The target is a four helix bundle protein from Planctomycetota.

Target sequence: MVASAKPNIQVRTFAFAARILKLVRALPTDAAGKAAAYQLARAGTSVGANVEEAQGSHSKAEFVRRMNIARSEAREALYWLRLVAEIDLLPKGRLSVITDEAEQIVRILVSIVKTARSRPA

Starting nanobody, numbered sequentially along the chain: QVQLQESGGGLVQPGGSLRLSCAASGSILSKSDVGWYRQDPGKGRELVALILSGGSTFYAGSVKGRFTISRDNAKNTVYLEMSSLKPEDTAVYYCNALYFDKRRGFENFWGQGTQVTVSS

The two are predicted to dock like this:
């Protein structure tokens, strides 16, 4: 039986990217806001891009590599979301839902990488 | 104080069809990502179908080709058309709306659920 990636991760990471892009449009346009917007947009959209690339992989090793990059980008996106909240670029209440989703995406990607590594390529 | 209300569930024979509706008390669905989730006892909620505010749709593999999600902005309602229903589609179905407002950010709304039972 061929194991597949968790069915919802492609959808979740695509939706997450779209939501990140909506969020960054709401950041202030000063230097701090622009810097945060750029970094958050880059990291947040890269999560789903790497998940998509992983679906086309030809080996377990390639799949693990791509999903691990996605995990790293999700951690970075989470970092930027927390920093945006910390310095009040947006109120914490406006960030809580998407920050919680980023945390869940990190946990899912950690689990996927861990499970994939426990089986030979 | 936005509330979501599902309707259209019920008992149906295998191979039958149902249409679920999710109505909002406020005009929020046109700016929301709206999902239908289902839940079996003892398990978490499974995403069945999703329509993003921009119109992109996604389906769980188990329902692709049988279920269709759509939005009617004039009626502030999202639908799930279910066809070729199977006993394994039996579940409580929940509507979820993730609303984005530039001032308030993302807000998450859930309905109370509607039972779908597929049984001979």
């Amino acid at each position: 039986m061929v194991a597949s990636a968790k069915p919802n991760i492609q959808v979740r990471t695509f939706a997450f990217a779209a939501r990140i892009l909506k969020l960054v449009r709401a950041l202030p346009t000063d230097a701090a806001g622009k810097a945060a917007a750029y970094q958050l947009a880059r990291a947040g959209t890269s999560v789903g891009a790497n998940v998509e690339e992983a679906q086309g992989s030809h080996s377990k090793a390639e799949f693990v590599r791509r999903m691990n990059i996605a995990r790293s980008e999700a951690r970075e996106a989470l970092y930027w979301l927390r920093l945006v909240a910390e310095i009040d670029l947006l109120p914490k209440g406006r960030l809580s839902v998407i920050t919680d989703e980023a945390e869940q995406i990190v946990r899912i990607l950690v689990s996927i990488v861990k499970t994939a590594r426990s089986r030979p390529a | 104080q936005v509330q979501l209300q599902e309707s259209g569930g019920g008992l149906v024979q295998p191979g039958g069809s149902l249409r679920l509706s999710c109505a909002a008390s406020g005009s929020i669905l046109s700016k929301s990502d709206v999902g239908w989730y289902r839940q079996d006892p003892g398990k978490g909620r499974e995403l069945v179908a999703l329509i993003l505010s921009g119109g992109s749709t996604f389906y769980a593999g188990s329902v692709k080709g049988r279920f269709t999600i759509s939005r009617d902005n004039a009626k502030n309602t999202v639908y799930l058309e279910m066809s070729s229903l199977k006993p394994e589609d039996t579940a409580v179905y929940y509507c979820n709306a993730l609303y984005f407002d530039k001032r308030r950010g993302f807000e998450n709304f859930w309905g109370q659920g509607t039972q779908v039972t597929v049984s001979s």

Every structure and outcome below comes from computational prediction, and none has been measured in an assay.

## Round 1: position 100

Against the starting design, Phe100Leu likely wins on binding by a wide margin. In CDR3, Phe100 rests against target Lys22 and Leu23, whereas Leu100 meets Lys22 and Arg25. The pose shifts: binder Phe58 trades target Phe14 for Asn8 and Arg12, and binder Phe106 reaches target Leu23. Binder Asp33 loses its salt bridge to target Arg19, and binder Lys102 leaves target Ala26. The smaller side chain may let the whole nanobody seat better. This variant becomes the parent.

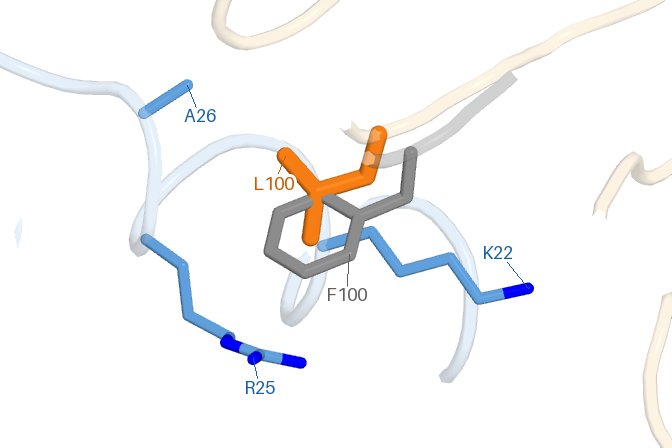
Phe100Leu near target Lys22, Arg25 and Ala26, with the old binder laid onto the new pose (old side chain gray, new orange, target residues blue). Each close-up shows one of several predicted models, with close polar atoms joined by dashes; the discussion ignores those that don't recur across predictions.

## Round 2: positions 50, 53 and 106

With Leu50Gln/Ser53Asp/Phe106Asp, predicted binding goes down sharply. In the parent's CDR2, Leu50 lies against target Arg19 and Ser53 hydrogen-bonds to target Lys22, while Phe106 in CDR3 covers target Lys22, Leu23 and Arg94. The variant cannot be placed reliably. Losing two hydrophobic side chains may outweigh any attraction between the aspartates and this basic surface.

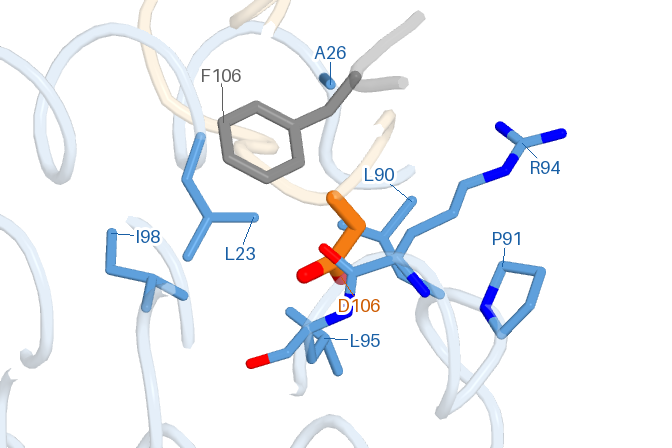
Phe106Asp laid onto the parent's pose, with target residues including Leu23, Leu90 and Arg94.

## Round 3: positions 50, 53 and 59

Leu50Val/Ser53Asn/Tyr59Glu is predicted to be strongly affinity-reducing. Its binding mode is uncertain. Valine may be too short to reach target Arg19, and asparagine may not reproduce the serine's bond to target Lys22. Binder Tyr59 only grazes target Asn8, so it has little direct contact to lose, but the three effects cannot be separated.

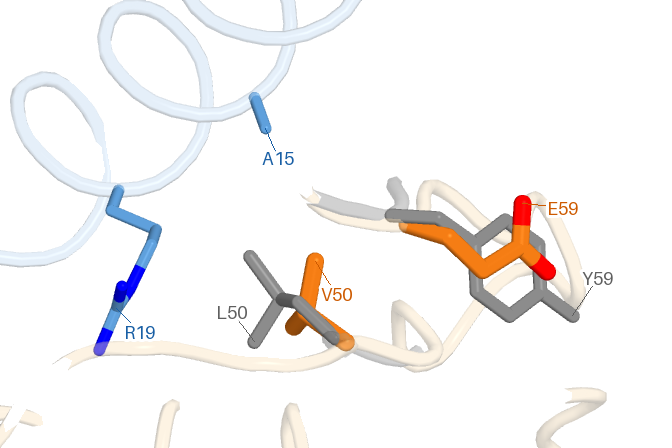
Leu50Val and Tyr59Glu laid onto the parent's pose, with target Ala15 and Arg19.

## Round 4: positions 52 and 98

Under Leu52Met/Leu98Asp, modelled affinity moves steeply downward. The parent's Leu52 sits against target Phe14, Ala15 and Arg19, and its Leu98 also contacts Arg19. No dependable pose emerges. Aspartate could in principle pair with the arginine, but burying a charge where leucine meets it may be costly. The methionine may also contribute.

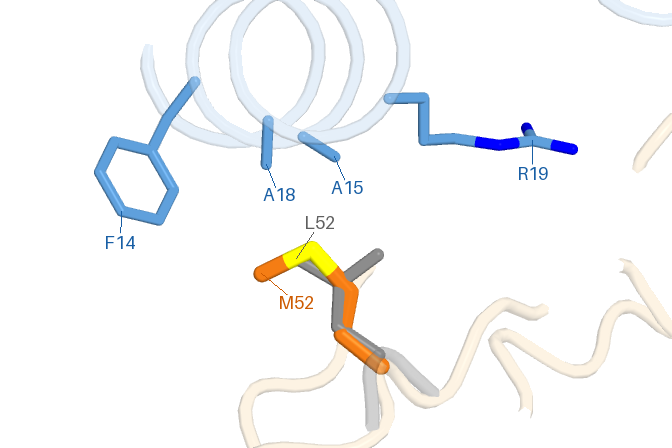
Leu52Met laid onto the parent's pose, with target Phe14, Ala15, Ala18 and Arg19.

## Round 5: positions 56, 59 and 106

Relative to the parent, Ser56Tyr/Tyr59Arg/Phe106Pro strengthens the predicted association. Ser56 in CDR2 only brushes target Phe14, whereas Tyr56 spreads over Val11, Phe14 and Ala15, a nonpolar helical patch suited to a ring. Binder Arg59 makes a backbone hydrogen bond with target Asn8. Pro106 retains target Leu23 and Arg94, trades Lys22 for Leu90, and may stiffen CDR3.

Binder Asp33 also regains its salt bridge to target Arg19, although binder Asn108 loses a hydrogen bond to the target's Arg94 backbone. No single mutation can be credited, and all three carry forward.

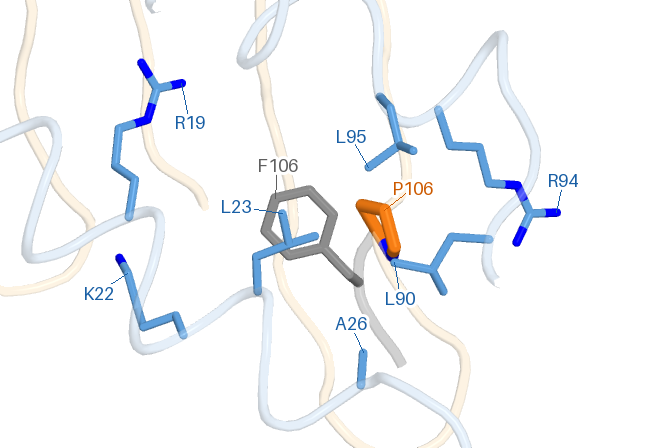
Phe106Pro among target residues including Leu23, Leu90 and Arg94.

## Round 6: positions 96, 98 and 100

The Asn96Arg/Leu98Tyr/Leu100Tyr variant probably binds much less strongly. In the parent's CDR3, Asn96 lightly touches target Val97, Leu98 skims target Arg19 and Arg94, and Leu100 nestles against target Arg19, Lys22 and Leu23. The variant has no trustworthy pose. Three larger side chains may crowd the interface, consistent with the preference for leucine over phenylalanine at position 100.

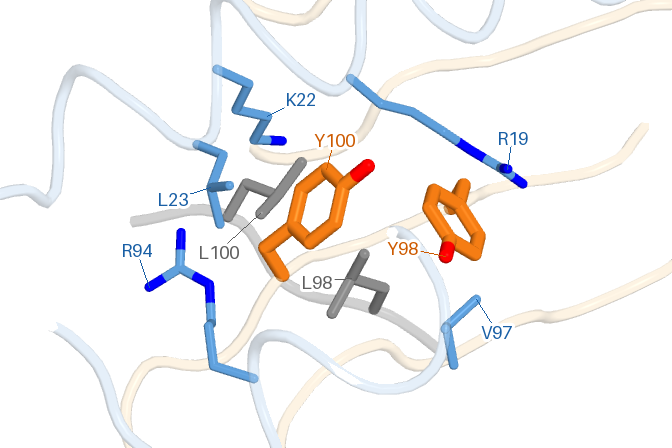
Leu98Tyr and Leu100Tyr with target Arg19, Lys22, Leu23, Arg94 and Val97.

## Round 7: positions 98 and 103

Against the parent, Leu98Met/Arg103Lys likely wins on binding. Where Leu98 makes marginal contact, Met98 settles against target Arg19 and Val97, plausibly because its unbranched chain reaches between them. Binder Arg103 has no stable partner, and Lys103 only just meets target Ala26.

Around target Arg94, binder Glu107 gains contact and binder Asn108 recovers its hydrogen bond, while binder Arg104 brings a like charge close. Some contacts lapse, including binder Asn108's bond to target Ser96. The methionine's share is not isolated, and both mutations carry forward.

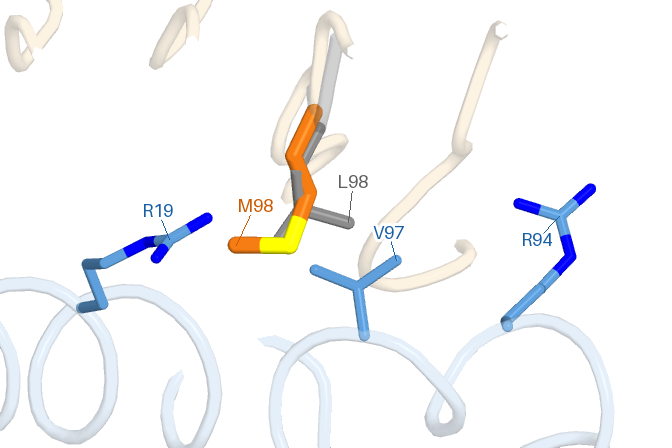
Leu98Met with target Arg19, Arg94 and Val97.

## Round 8: position 58

With Phe58Leu, predicted binding goes down. Phe58 in CDR2 spans target Asn8, Val11 and Arg12, while Leu58 keeps only the last two. The broad ring appears to cover this turn of helix better than a smaller aliphatic group.

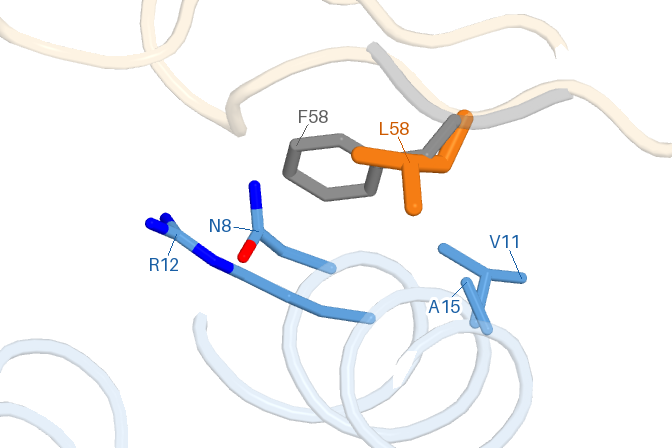
Phe58Leu with target Asn8, Val11, Arg12 and Ala15.

## Round 9: position 33

Asp33Val is predicted to be severely affinity-reducing. Asp33 in CDR1 forms salt bridges with target Arg19 and Lys22, neighbors on one helix face. Valine can pair with neither, and the variant has no well-defined pose. This single mutation suggests that the carboxylate anchors the interface.

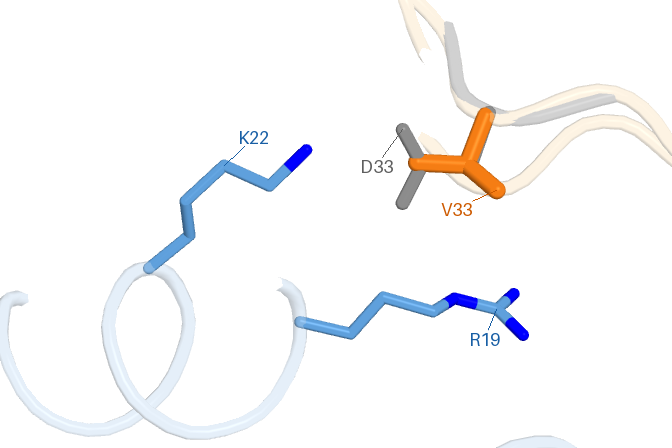
Asp33Val laid onto the parent's pose, with target Arg19 and Lys22.

## Round 10: positions 58 and 106

Under Phe58Met/Pro106Tyr, modelled affinity moves downward. Like leucine, Met58 keeps target Val11 and Arg12 but misses Asn8. Tyr106 still meets target Leu23 and Arg94, but lacks the backbone hydrogen bond to Arg94 now seen with Pro106. Binder Asp33 also loses its salt bridge to target Arg19. Either mutation could be responsible.

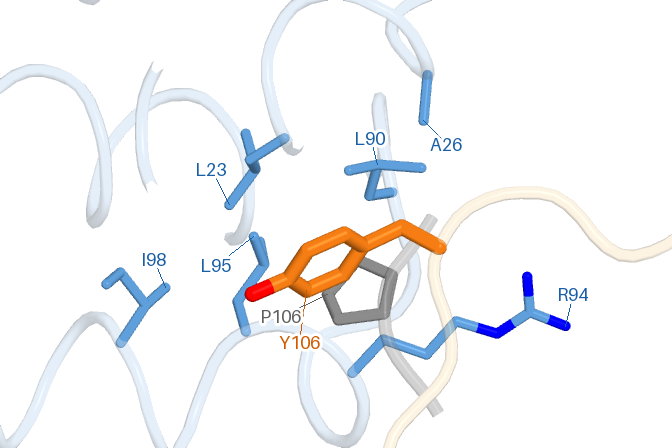
Pro106Tyr among target residues including Leu23, Leu90 and Arg94.

## Round 11: positions 58, 100 and 106

Relative to the parent, Phe58Leu/Leu100Asn/Pro106Val greatly weakens the predicted association. The variant cannot be positioned with confidence. Phe58Leu is already unfavorable alone. In addition, polar Asn100 probably suits target Leu23 and the aliphatic part of Lys22 poorly, and Val106 lacks proline's backbone constraint.

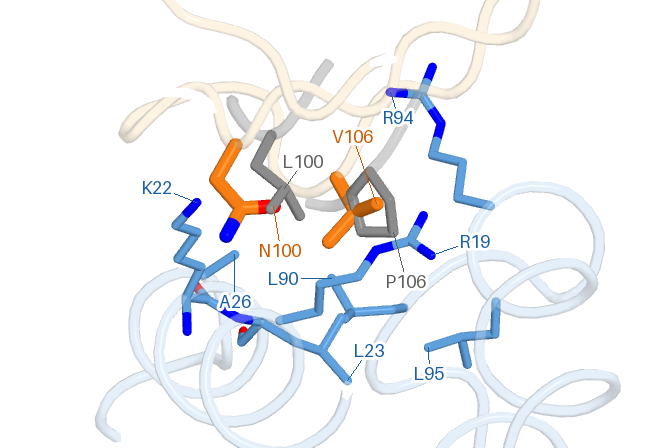
Leu100Asn and Pro106Val among target residues including Lys22, Leu23 and Arg94.

## Round 12: positions 50, 52 and 108

The Leu50Phe/Leu52Ile/Asn108Asp variant probably binds far less strongly. Both parent leucines border target Arg19, with Leu52 also meeting Ala15, so altered shapes may fit badly. Binder Asn108 touches target Val97 and hydrogen-bonds to the Arg94 backbone, and aspartate lacks its side-chain donor. With no reliable pose, these explanations remain tentative.

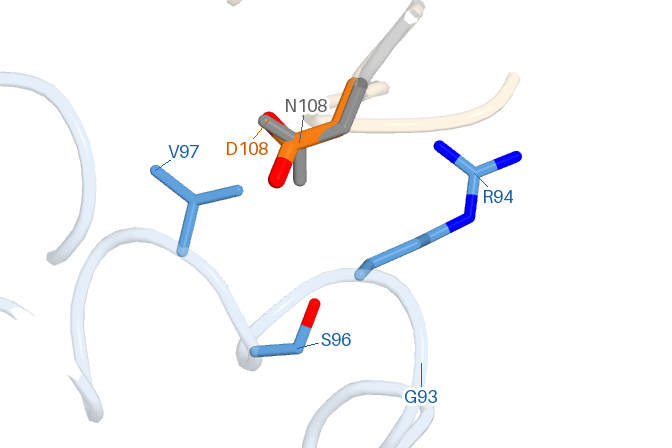
Asn108Asp laid onto the parent's pose, with target Gly93, Arg94, Ser96 and Val97.

## Round 13: positions 104 and 107

Against the parent, Arg104Leu/Glu107Tyr likely ties on binding. In CDR3, Leu104 removes the like charge near target Arg94 and makes a backbone hydrogen bond with it. Tyr107 stays against that arginine but replaces the glutamate's salt bridge with a hydrogen bond. Relieved repulsion and lost attraction may cancel, and the parent is retained.

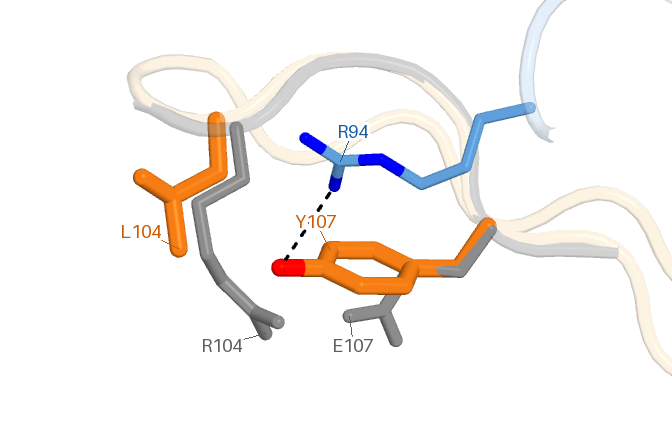
Arg104Leu and Glu107Tyr with target Arg94.

## Round 14: position 59

With Arg59Lys, predicted binding stays essentially put. Both binder residues make the backbone hydrogen bond with target Asn8, so this contact appears indifferent to which basic side chain is present. Arg59 is kept.

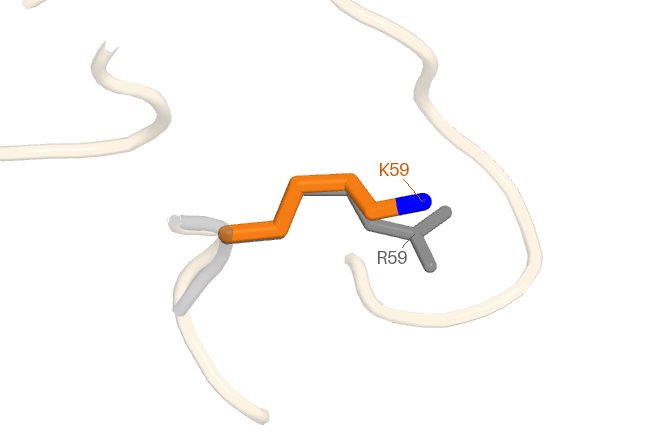
Arg59Lys, with no target residue close enough to be drawn.

## Round 15: positions 53 and 106

Ser53Tyr/Pro106Thr is predicted to be strongly affinity-reducing. The variant yields no credible pose. Tyrosine may be too bulky to preserve the serine's hydrogen bond to target Lys22, and threonine may loosen CDR3 where proline meets target Leu23 and Arg94. Their contributions are unresolved.

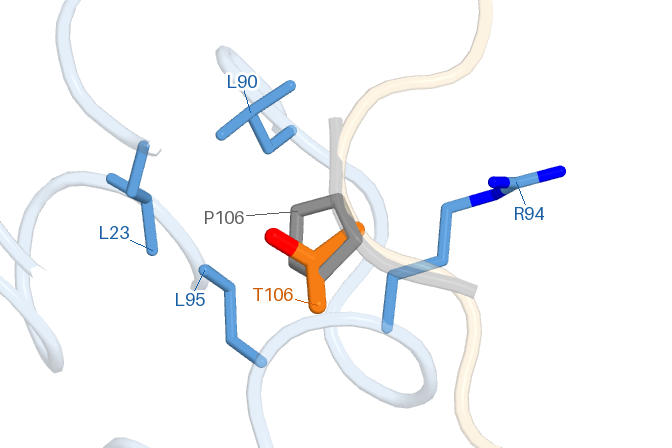
Pro106Thr laid onto the parent's pose, with target Leu23, Leu90, Arg94 and Leu95.

## The resulting design

The best design is the round 7 variant, carrying Ser56Tyr/Tyr59Arg/Leu98Met/Phe100Leu/Arg103Lys/Phe106Pro. It is predicted to bind far better than the start, with a confidently modelled interface.

Final sequence: QVQLQESGGGLVQPGGSLRLSCAASGSILSKSDVGWYRQDPGKGRELVALILSGGYTFRAGSVKGRFTISRDNAKNTVYLEMSSLKPEDTAVYYCNAMYLDKKRGPENFWGQGTQVTVSS

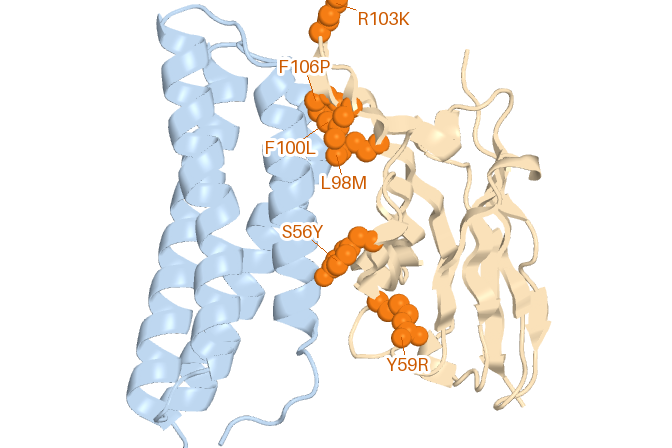
The final complex, with the target pale blue, the binder pale orange and side chains that differ from the start as orange spheres.

## What the target favors

The predictions favor an acidic anchor at binder position 33, facing target Arg19 and Lys22, amid closely fitting nonpolar side chains. Single mutations support Asp33, leucine over phenylalanine at 100, and phenylalanine over leucine at 58, along the target's Asn8 to Arg12 stretch.

Combined mutations support binder Tyr56 over target Val11, Phe14 and Ala15, Met98 between target Arg19 and Val97, and Pro106 beside target Leu23 and Arg94. They also favor retaining binder Leu50 and Leu52 for packing, and Ser53 and Asn108 for hydrogen bonding. Binder position 59 accepts either arginine or lysine, and 104 and 107 tolerate the paired change tested.

The predictions argue against removing the anchor's charge or shrinking position 58. Less directly, they disfavor crowding positions 53, 98 and 100, and replacing hydrophobic contacts with polar or acidic residues, even on this basic surface.